# Design review: a nanobody against a P-II family nitrogen regulator

Target, a P-II family nitrogen regulator: MKMIIAYIRPERFDRVKEALVEKGFFALSVTEIRGRGAQKGITLRGGKVSIDLLPKLKLEIGVEDTFAESVVHIIREAAWTGKVGDGRIFVLPVDFSVRVRDEHITTT

Starting nanobody (VHH): QVQLQESGGGLVQAGGSLRLSCAASRSLSRRFGMNWYRQPPGMQRELVATILYDGYATYADSVKGRFTISRDRARNTVYLQMNSLKPEDTGVYYCNAQRPSDDGGPGEQYWGQGTQVTVSS

The predicted pose of the binder on its target:
Amino acid sequence: MKMIIAYIRPERFDRVKEALVEKGFFALSVTEIRGRGAQKGITLRGGKVSIDLLPKLKLEIGVEDTFAESVVHIIREAAWTGKVGDGRIFVLPVDFSVRVRDEHITTT
Amino acid sequence: QVQLQESGGGLVQAGGSLRLSCAASRSLSRRFGMNWYRQPPGMQRELVATILYDGYATYADSVKGRFTISRDRARNTVYLQMNSLKPEDTGVYYCNAQRPSDDGGPGEQYWGQGTQVTVSS
């Protein structure tokens, strides 16, 4: 299992969601965050740039190892604009997972 | 239960071509991705190619431009066209059907028994 964590532009969420659902990837969590990368913050009056956090969406998707590369490509293609601030995708190994509704802990 | 049966393996000279087939014993739901893995001699099994229900395909870097995965949904069959074969492509090739996780736990999967591919120099 892999955990895919993607930070994307909020305006690209519908494209990413639709692309994932169309290809059979329904398990998706979304969190609104504020973040800073290479994209600069809001320009203040008078042309002075300040370092502010910008709105981004954090997507979390647990998938089998087999699908990790496919999901990364689907997200990247749907979220891409070509401009600074498009975001980043992390792929993390999952040691195990446990289904909360199970009566006993069974690691998978 | 679904059974997967690979065929089309064999011995081929470097630069040659083979086409592997994987027949499923019955239709799989559209959520299943179909995959080819290979196990080179003395090495771990590695993912070669994946095809999703809508035909979206991905490939390991080592085979891009040489291998093509495809499927015939009417025949419940997945193919791997292997061109420009190299000795490094030698191994047992396995068909796999994997359903994506719904809840972060492992989805349902099925494995074939494998077919040997040997590429001589």

The site centres on target F25 and F67, with the polar target residues E22, K23, E64, T66 and S70 around them. In the starting design, CDR1 reaches target G24 and F26, CDR2 lies across target K23, F67 and S70, and CDR3 runs past target E64 toward the target's C-terminal stretch.

Residues belong to the binder unless labelled as the target's, and numbering is sequential along each chain, with no antibody scheme applied. Every structure and every change in binding here is predicted, not measured. Each candidate is compared with the parent sequence, the best design up to that point.

## The CDR3 tip and the aromatic centre

The first candidate, G104A, comes out about level with the parent sequence in the prediction. Its backbone hydrogen bond moves from target S97 to target R101. D103 loses its salt bridge to target R99, while Q98 and S101 gain hydrogen bonds to target T66 and E64. The loop seems to trade one set of contacts for a comparable one, and the mutation is not kept.

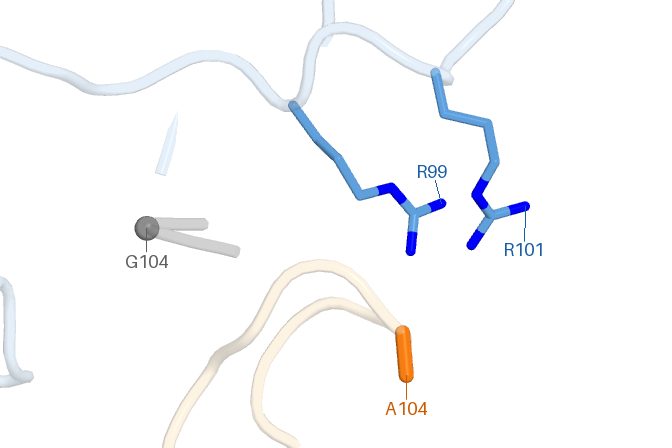
G104A near target R99 and R101, with the old binder laid onto the new pose; old side chains are gray, new ones orange and target residues blue. Each close-up shows one of several predicted models, with close polar atoms joined by dashes; the text follows the consensus of the predictions, so the two can differ.

With R31E/L52V, the modelled interface deteriorates. R31 hydrogen-bonds to the backbone of target G24 and rests against target F26, whereas glutamate hardly reaches either. V52 still meets target K23, F25 and F67. The missing arginine contacts are the likelier cause, though the shorter valine may contribute.

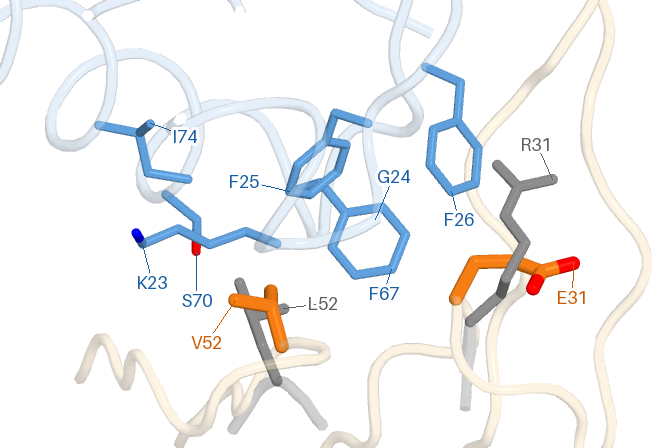
R31E and L52V beside target K23, G24, F25, F26 and F67.

N35Q/P106L makes little difference to the prediction and is set aside. Glutamine lies against target T66 as asparagine does. Leucine keeps the contact with target T108 and adds target M1, but T50 comes away from target F67.

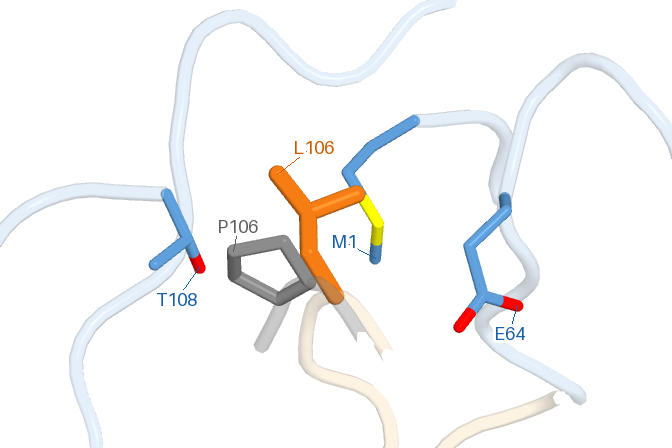
P106L with target M1, E64 and T108.

T50R/Y56S/P106D comes out far behind, with no reliable predicted pose from which to read new contacts. In the parent sequence, T50 touches target F67, Y56 covers target K23 and I74, and P106 meets target T108. Adding charge at packing positions while removing an aromatic ring is plausibly costly, but the effects cannot be separated.

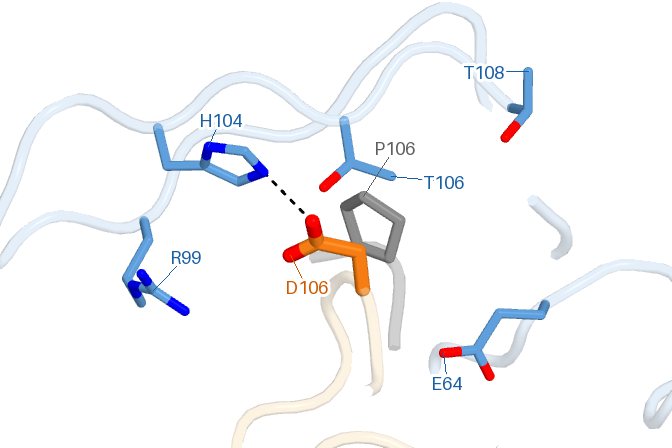
P106D among target E64, R99, H104, T106 and T108.

For D54N/Q98Y, the modelled interface deteriorates sharply, and the binder's placement is uncertain. Asparagine lacks the charge that pairs D54 with target K23. Tyrosine puts a rigid ring where Q98 fits against target E64 and F67. Either the lost charge or crowding could be responsible.

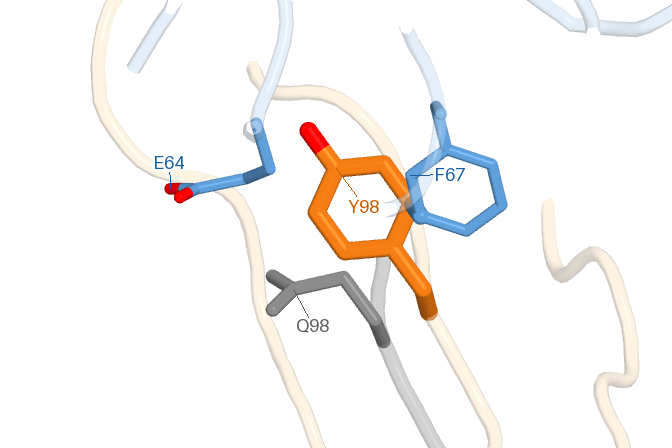
Q98Y beside target E64 and F67.

P106R leaves the modelled interface about as good as before, so the parent sequence stands. Like leucine, arginine reaches target M1 and T108. N35 and Q98 gain contacts with target T66, while others lapse, including the G104 hydrogen bond to target S97. Position 106 appears to accept quite different long side chains.

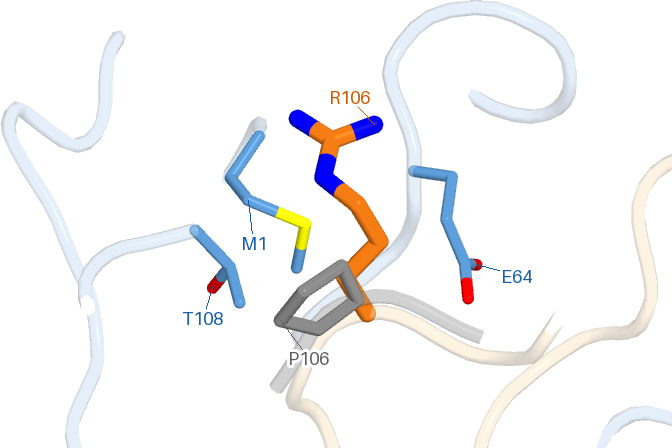
P106R with target M1, E64 and T108.

## The loop along target E64 and its neighbours

P100L/S101Y/G105H falls behind in the prediction. L100 adds target G24 to the proline's contacts with target F25 and F67, and H105 only grazes target R99. Y101 lies against target M1, G62 and V63, but gives up the backbone hydrogen bond to target E64. R31, D103 and G104 lose polar contacts too, suggesting that the new packing does not repay the disturbance.

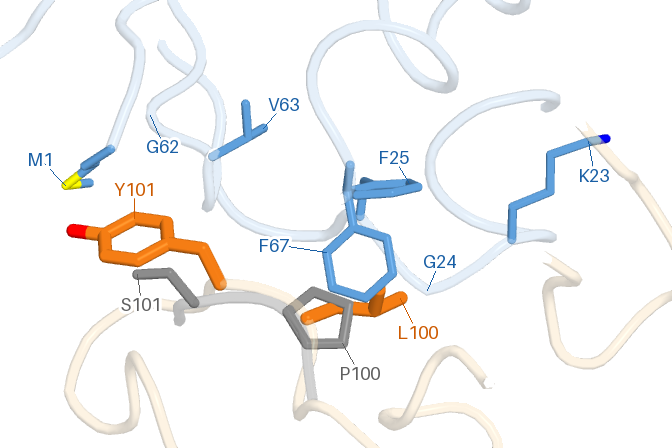
P100L and S101Y with target M1, G24, F25, G62, V63 and F67.

R31I/T58H/S101T comes out far behind and yields no dependable model of the complex. All the replaced residues make hydrogen bonds in the parent sequence: R31 to target G24, T58 to target S70, and S101, through its backbone, to target E64. Disturbing an anchor in every CDR at once may be too much.

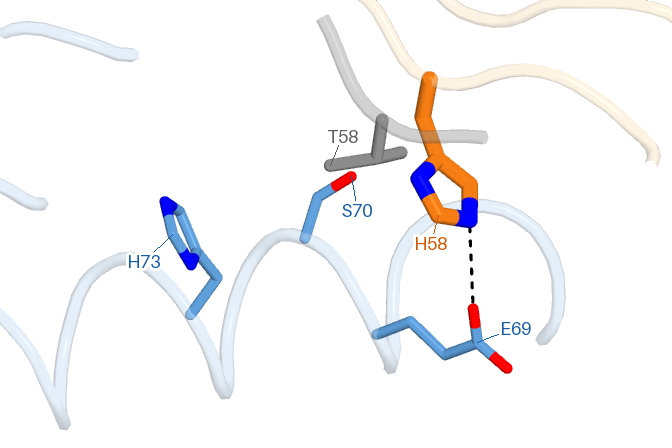
T58H near target E69, S70 and H73.

With G105T, the modelled interface improves, and this candidate becomes the parent sequence. Threonine, like the glycine, only brushes the surface around target E64, S97 and T108, so its own contacts do not explain the gain. Elsewhere, N35 gains a hydrogen bond to target T66, Q98 settles against the same residue, and P106 reaches target M1. A beta-branched residue restricts the backbone far more than glycine does, and may steady CDR3 in a useful shape.

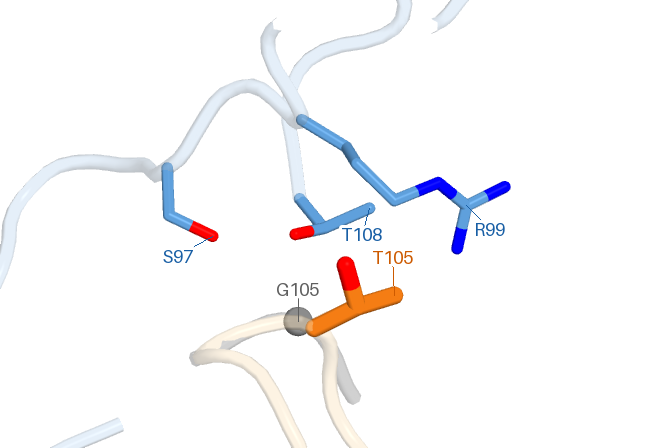
G105T near target S97, R99 and T108.

N35H/R99K/P100I comes out ahead in the prediction and is carried forward. H35 loses the asparagine's hydrogen bond but touches target F67 as well as target T66. I100 holds target F25 and F67 and extends to target G24, while K99 stays as marginal as the arginine. R30 now hydrogen-bonds to the backbone of target E22 and lies against target G24 and F26, although Y37 and Y56 lose contacts. Fuller coverage of the aromatic centre is a reasonable explanation, but no single mutation can take the credit.

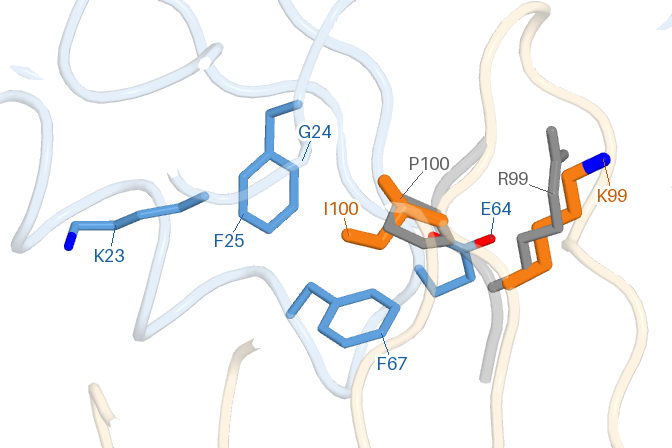
P100I and R99K with target K23, G24, F25, E64 and F67.

## The rim around target E22, K23 and S70

For R30S/S101G/P106G, the modelled interface deteriorates. S30 keeps none of the arginine's hold on target E22, G24 and F26, and G106 lets go of target M1 and T108. G101 preserves the backbone hydrogen bond to target E64, which needs no side chain. Lost packing probably matters, and the added glycines may also loosen CDR3.

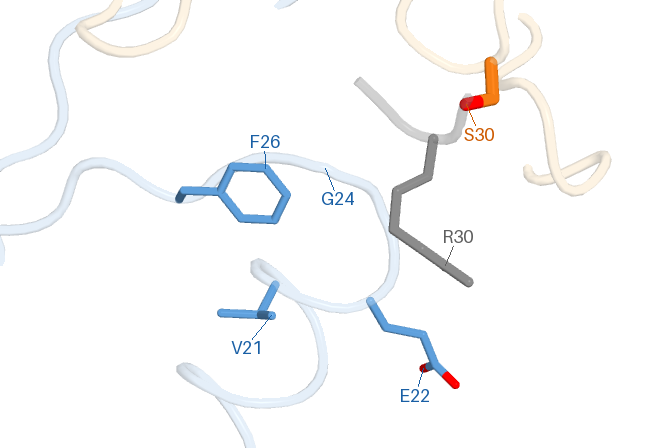
R30S near target V21, E22, G24 and F26.

D54W/Y56D moves ahead in the prediction and becomes the new parent sequence. The salt bridge to target K23 passes from position 54 to D56, which gives up the tyrosine's contacts with target S70 and H73. W54 lies against target E22 and hydrogen-bonds to its backbone, while R30 loses its own bond there. L52 shifts from target K23 to target S70. The mutations look complementary, with one preserving the charge pair and the other adding a broad ring at the rim, though neither is tested alone.

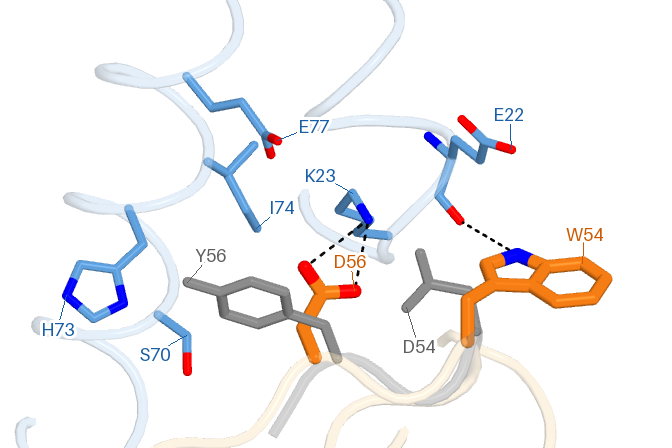
D54W and Y56D with target E22, K23, S70, H73, I74 and E77.

G33I/T58R/P106T drops far behind, and the prediction settles on no trustworthy pose. In the parent sequence, G33 is just within reach of target F67, T58 rests on target E69 and S70, and P106 touches target M1 and T108. Arginine might seem a natural partner for target E69, but extra bulk at 33 or 58 could keep the surfaces apart.

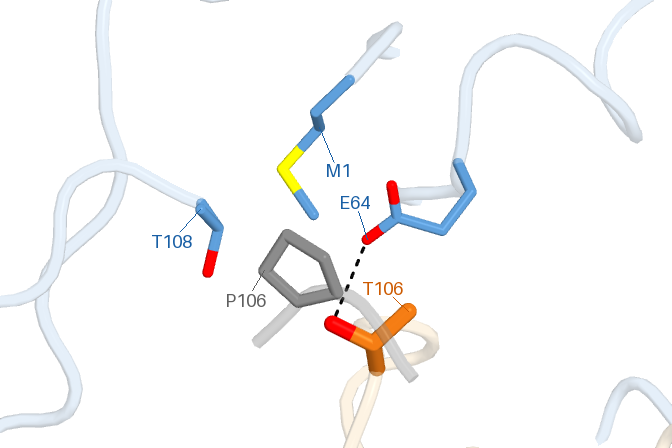
P106T with target M1, E64 and T108.

## The face over target F67 and the flanking loops

With K99H/I100T/T105Y, the modelled interface deteriorates greatly. H99 remains peripheral. T100 still meets target F25 and F67 and hydrogen-bonds to the backbone of target G24. Y105 lies on target V98 and R99, bonding to the latter's backbone. However, S101 and G104 lose their backbone hydrogen bonds to target E64 and S97. The new contacts may pull CDR3 out of register, and threonine offers the phenylalanines less nonpolar surface.

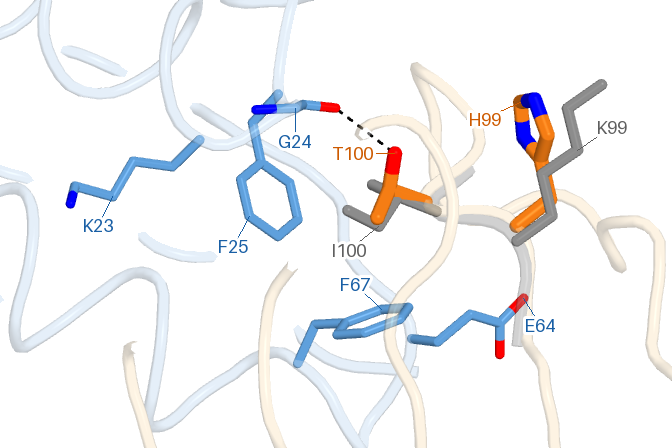
I100T and K99H with target K23, G24, F25, E64 and F67.

R30T/H35R/S101I ends up far behind in the prediction, with a placement too uncertain to interpret. In the parent sequence, R30 touches target G24, H35 fits against target T66 and F67, and the backbone of S101 bonds to target E64. A long, charged arginine may fit poorly at 35, although either of the other mutations could add to the loss.

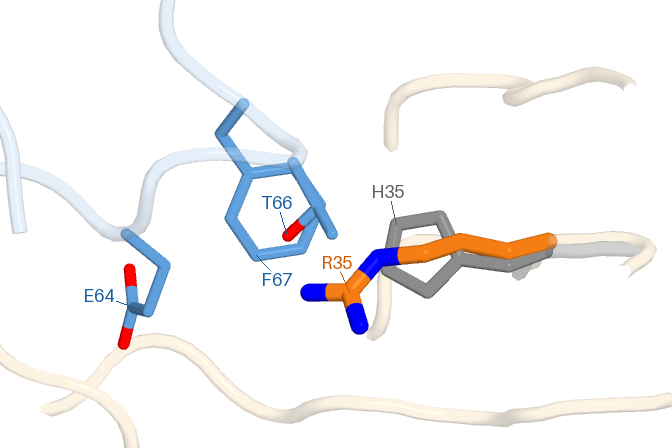
H35R near target E64, T66 and F67, with the variant laid onto the earlier design's pose.

R30L/Q98R comes out behind in the prediction. L30 touches target K23 as well as target G24, and R98 forms a salt bridge with target E64. The glutamine's hydrogen bond to target T66 disappears, as do the backbone bonds from S101 and G104. Target E64 is already engaged by the CDR3 backbone, so a new charge pair may compete with that arrangement.

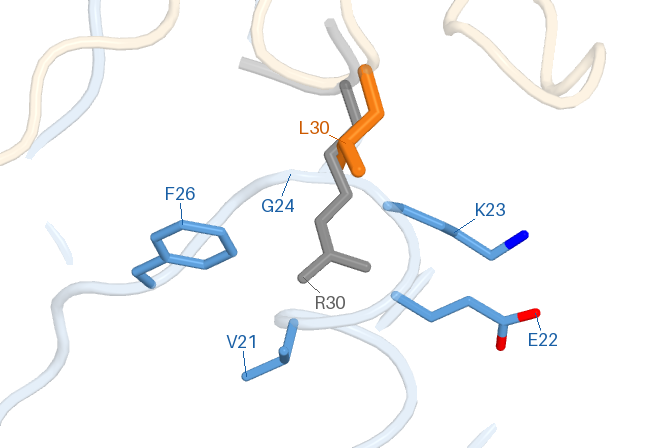
R30L beside target V21, E22, K23, G24 and F26.

H35W falls far behind in the prediction and gives no clear binding arrangement. Because the mutation stands alone, the loss traces to position 35. Histidine sits against target T66 and F67, and the much larger indole probably cannot fit in that space.

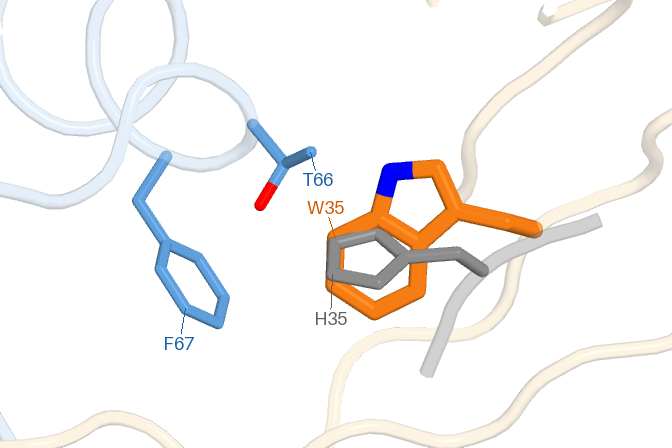
H35W with target T66 and F67.

For R30Q/S101K, the modelled interface deteriorates badly. Neither new residue keeps a lasting contact, so position 30 leaves target G24 and position 101 leaves target E64. G104 switches its backbone bond from target S97 to target E64, I100 loses target G24, and P106 loses target M1. The spread of these changes suggests that much of CDR3 shifts.

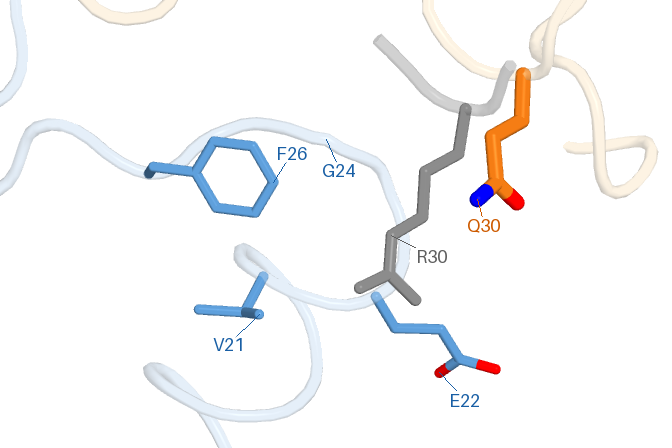
R30Q near target V21, E22, G24 and F26.

K99E/I100L/D102V comes out far behind in the prediction. L100 meets the same target residues as isoleucine, E99 stays marginal, and V102 loses only a glancing contact with target A27. These local changes do not explain so large a loss. Elsewhere, R30 and R31 lose packing against target G24 and F26, and Q98 loses its hydrogen bond to target T66. Repulsion between E99 and target E64, or an altered loop shape, might be responsible.

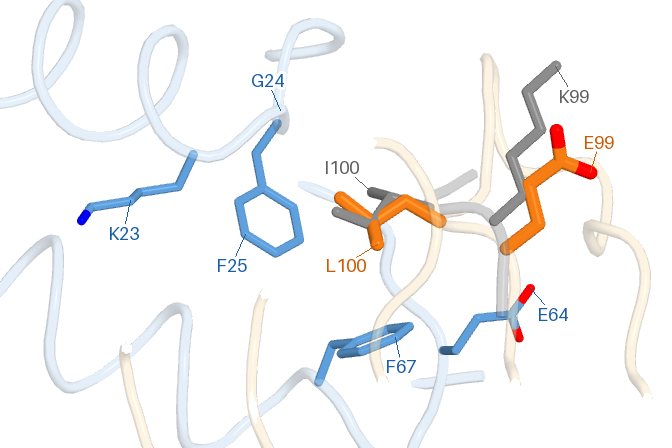
I100L and K99E with target K23, G24, F25, E64 and F67.

## The whole interface

The best design combines N35H/D54W/Y56D/R99K/P100I/G105T. It comes out far ahead of the starting nanobody in the prediction, and its interface is modelled with confidence.

Final nanobody: QVQLQESGGGLVQAGGSLRLSCAASRSLSRRFGMHWYRQPPGMQRELVATILYWGDATYADSVKGRFTISRDRARNTVYLQMNSLKPEDTGVYYCNAQKISDDGTPGEQYWGQGTQVTVSS

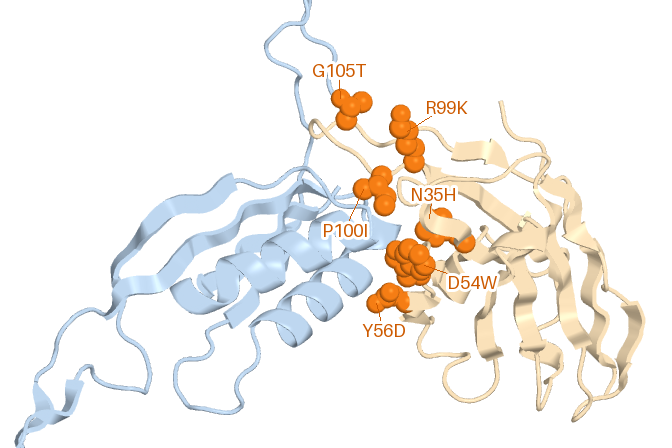
The whole final complex, with the target pale blue, the binder pale orange and the side chains that differ from the start as orange spheres.

The predictions favor a close-fitting cover over target F25, T66 and F67: histidine at 35, a small threonine at 50, leucine at 52, glutamine at 98 and a nonpolar isoleucine at 100. Extra bulk is the main thing to avoid here. Tryptophan at 35 is the clearest case, and candidates with larger side chains at 33, 50, 58 or 98 also fall behind, though always with other mutations alongside.

At the rim, the predictions favor keeping the arginines at 30 and 31 near target G24 and F26, and giving target K23 an acidic partner. That partner can sit at 54 or 56, and the preferred arrangement puts aspartate at 56 with tryptophan at 54 against target E22.

Along CDR3, they favor serine at 101 and threonine at 105, in a loop whose backbone bonds to target E64 and S97 and whose D103 pairs with target R99. Positions 104 and 106 allow some variation, but every candidate that replaces S101 comes out behind. A new side-chain contact is not predicted to pay off when it costs the backbone bond between position 101 and target E64.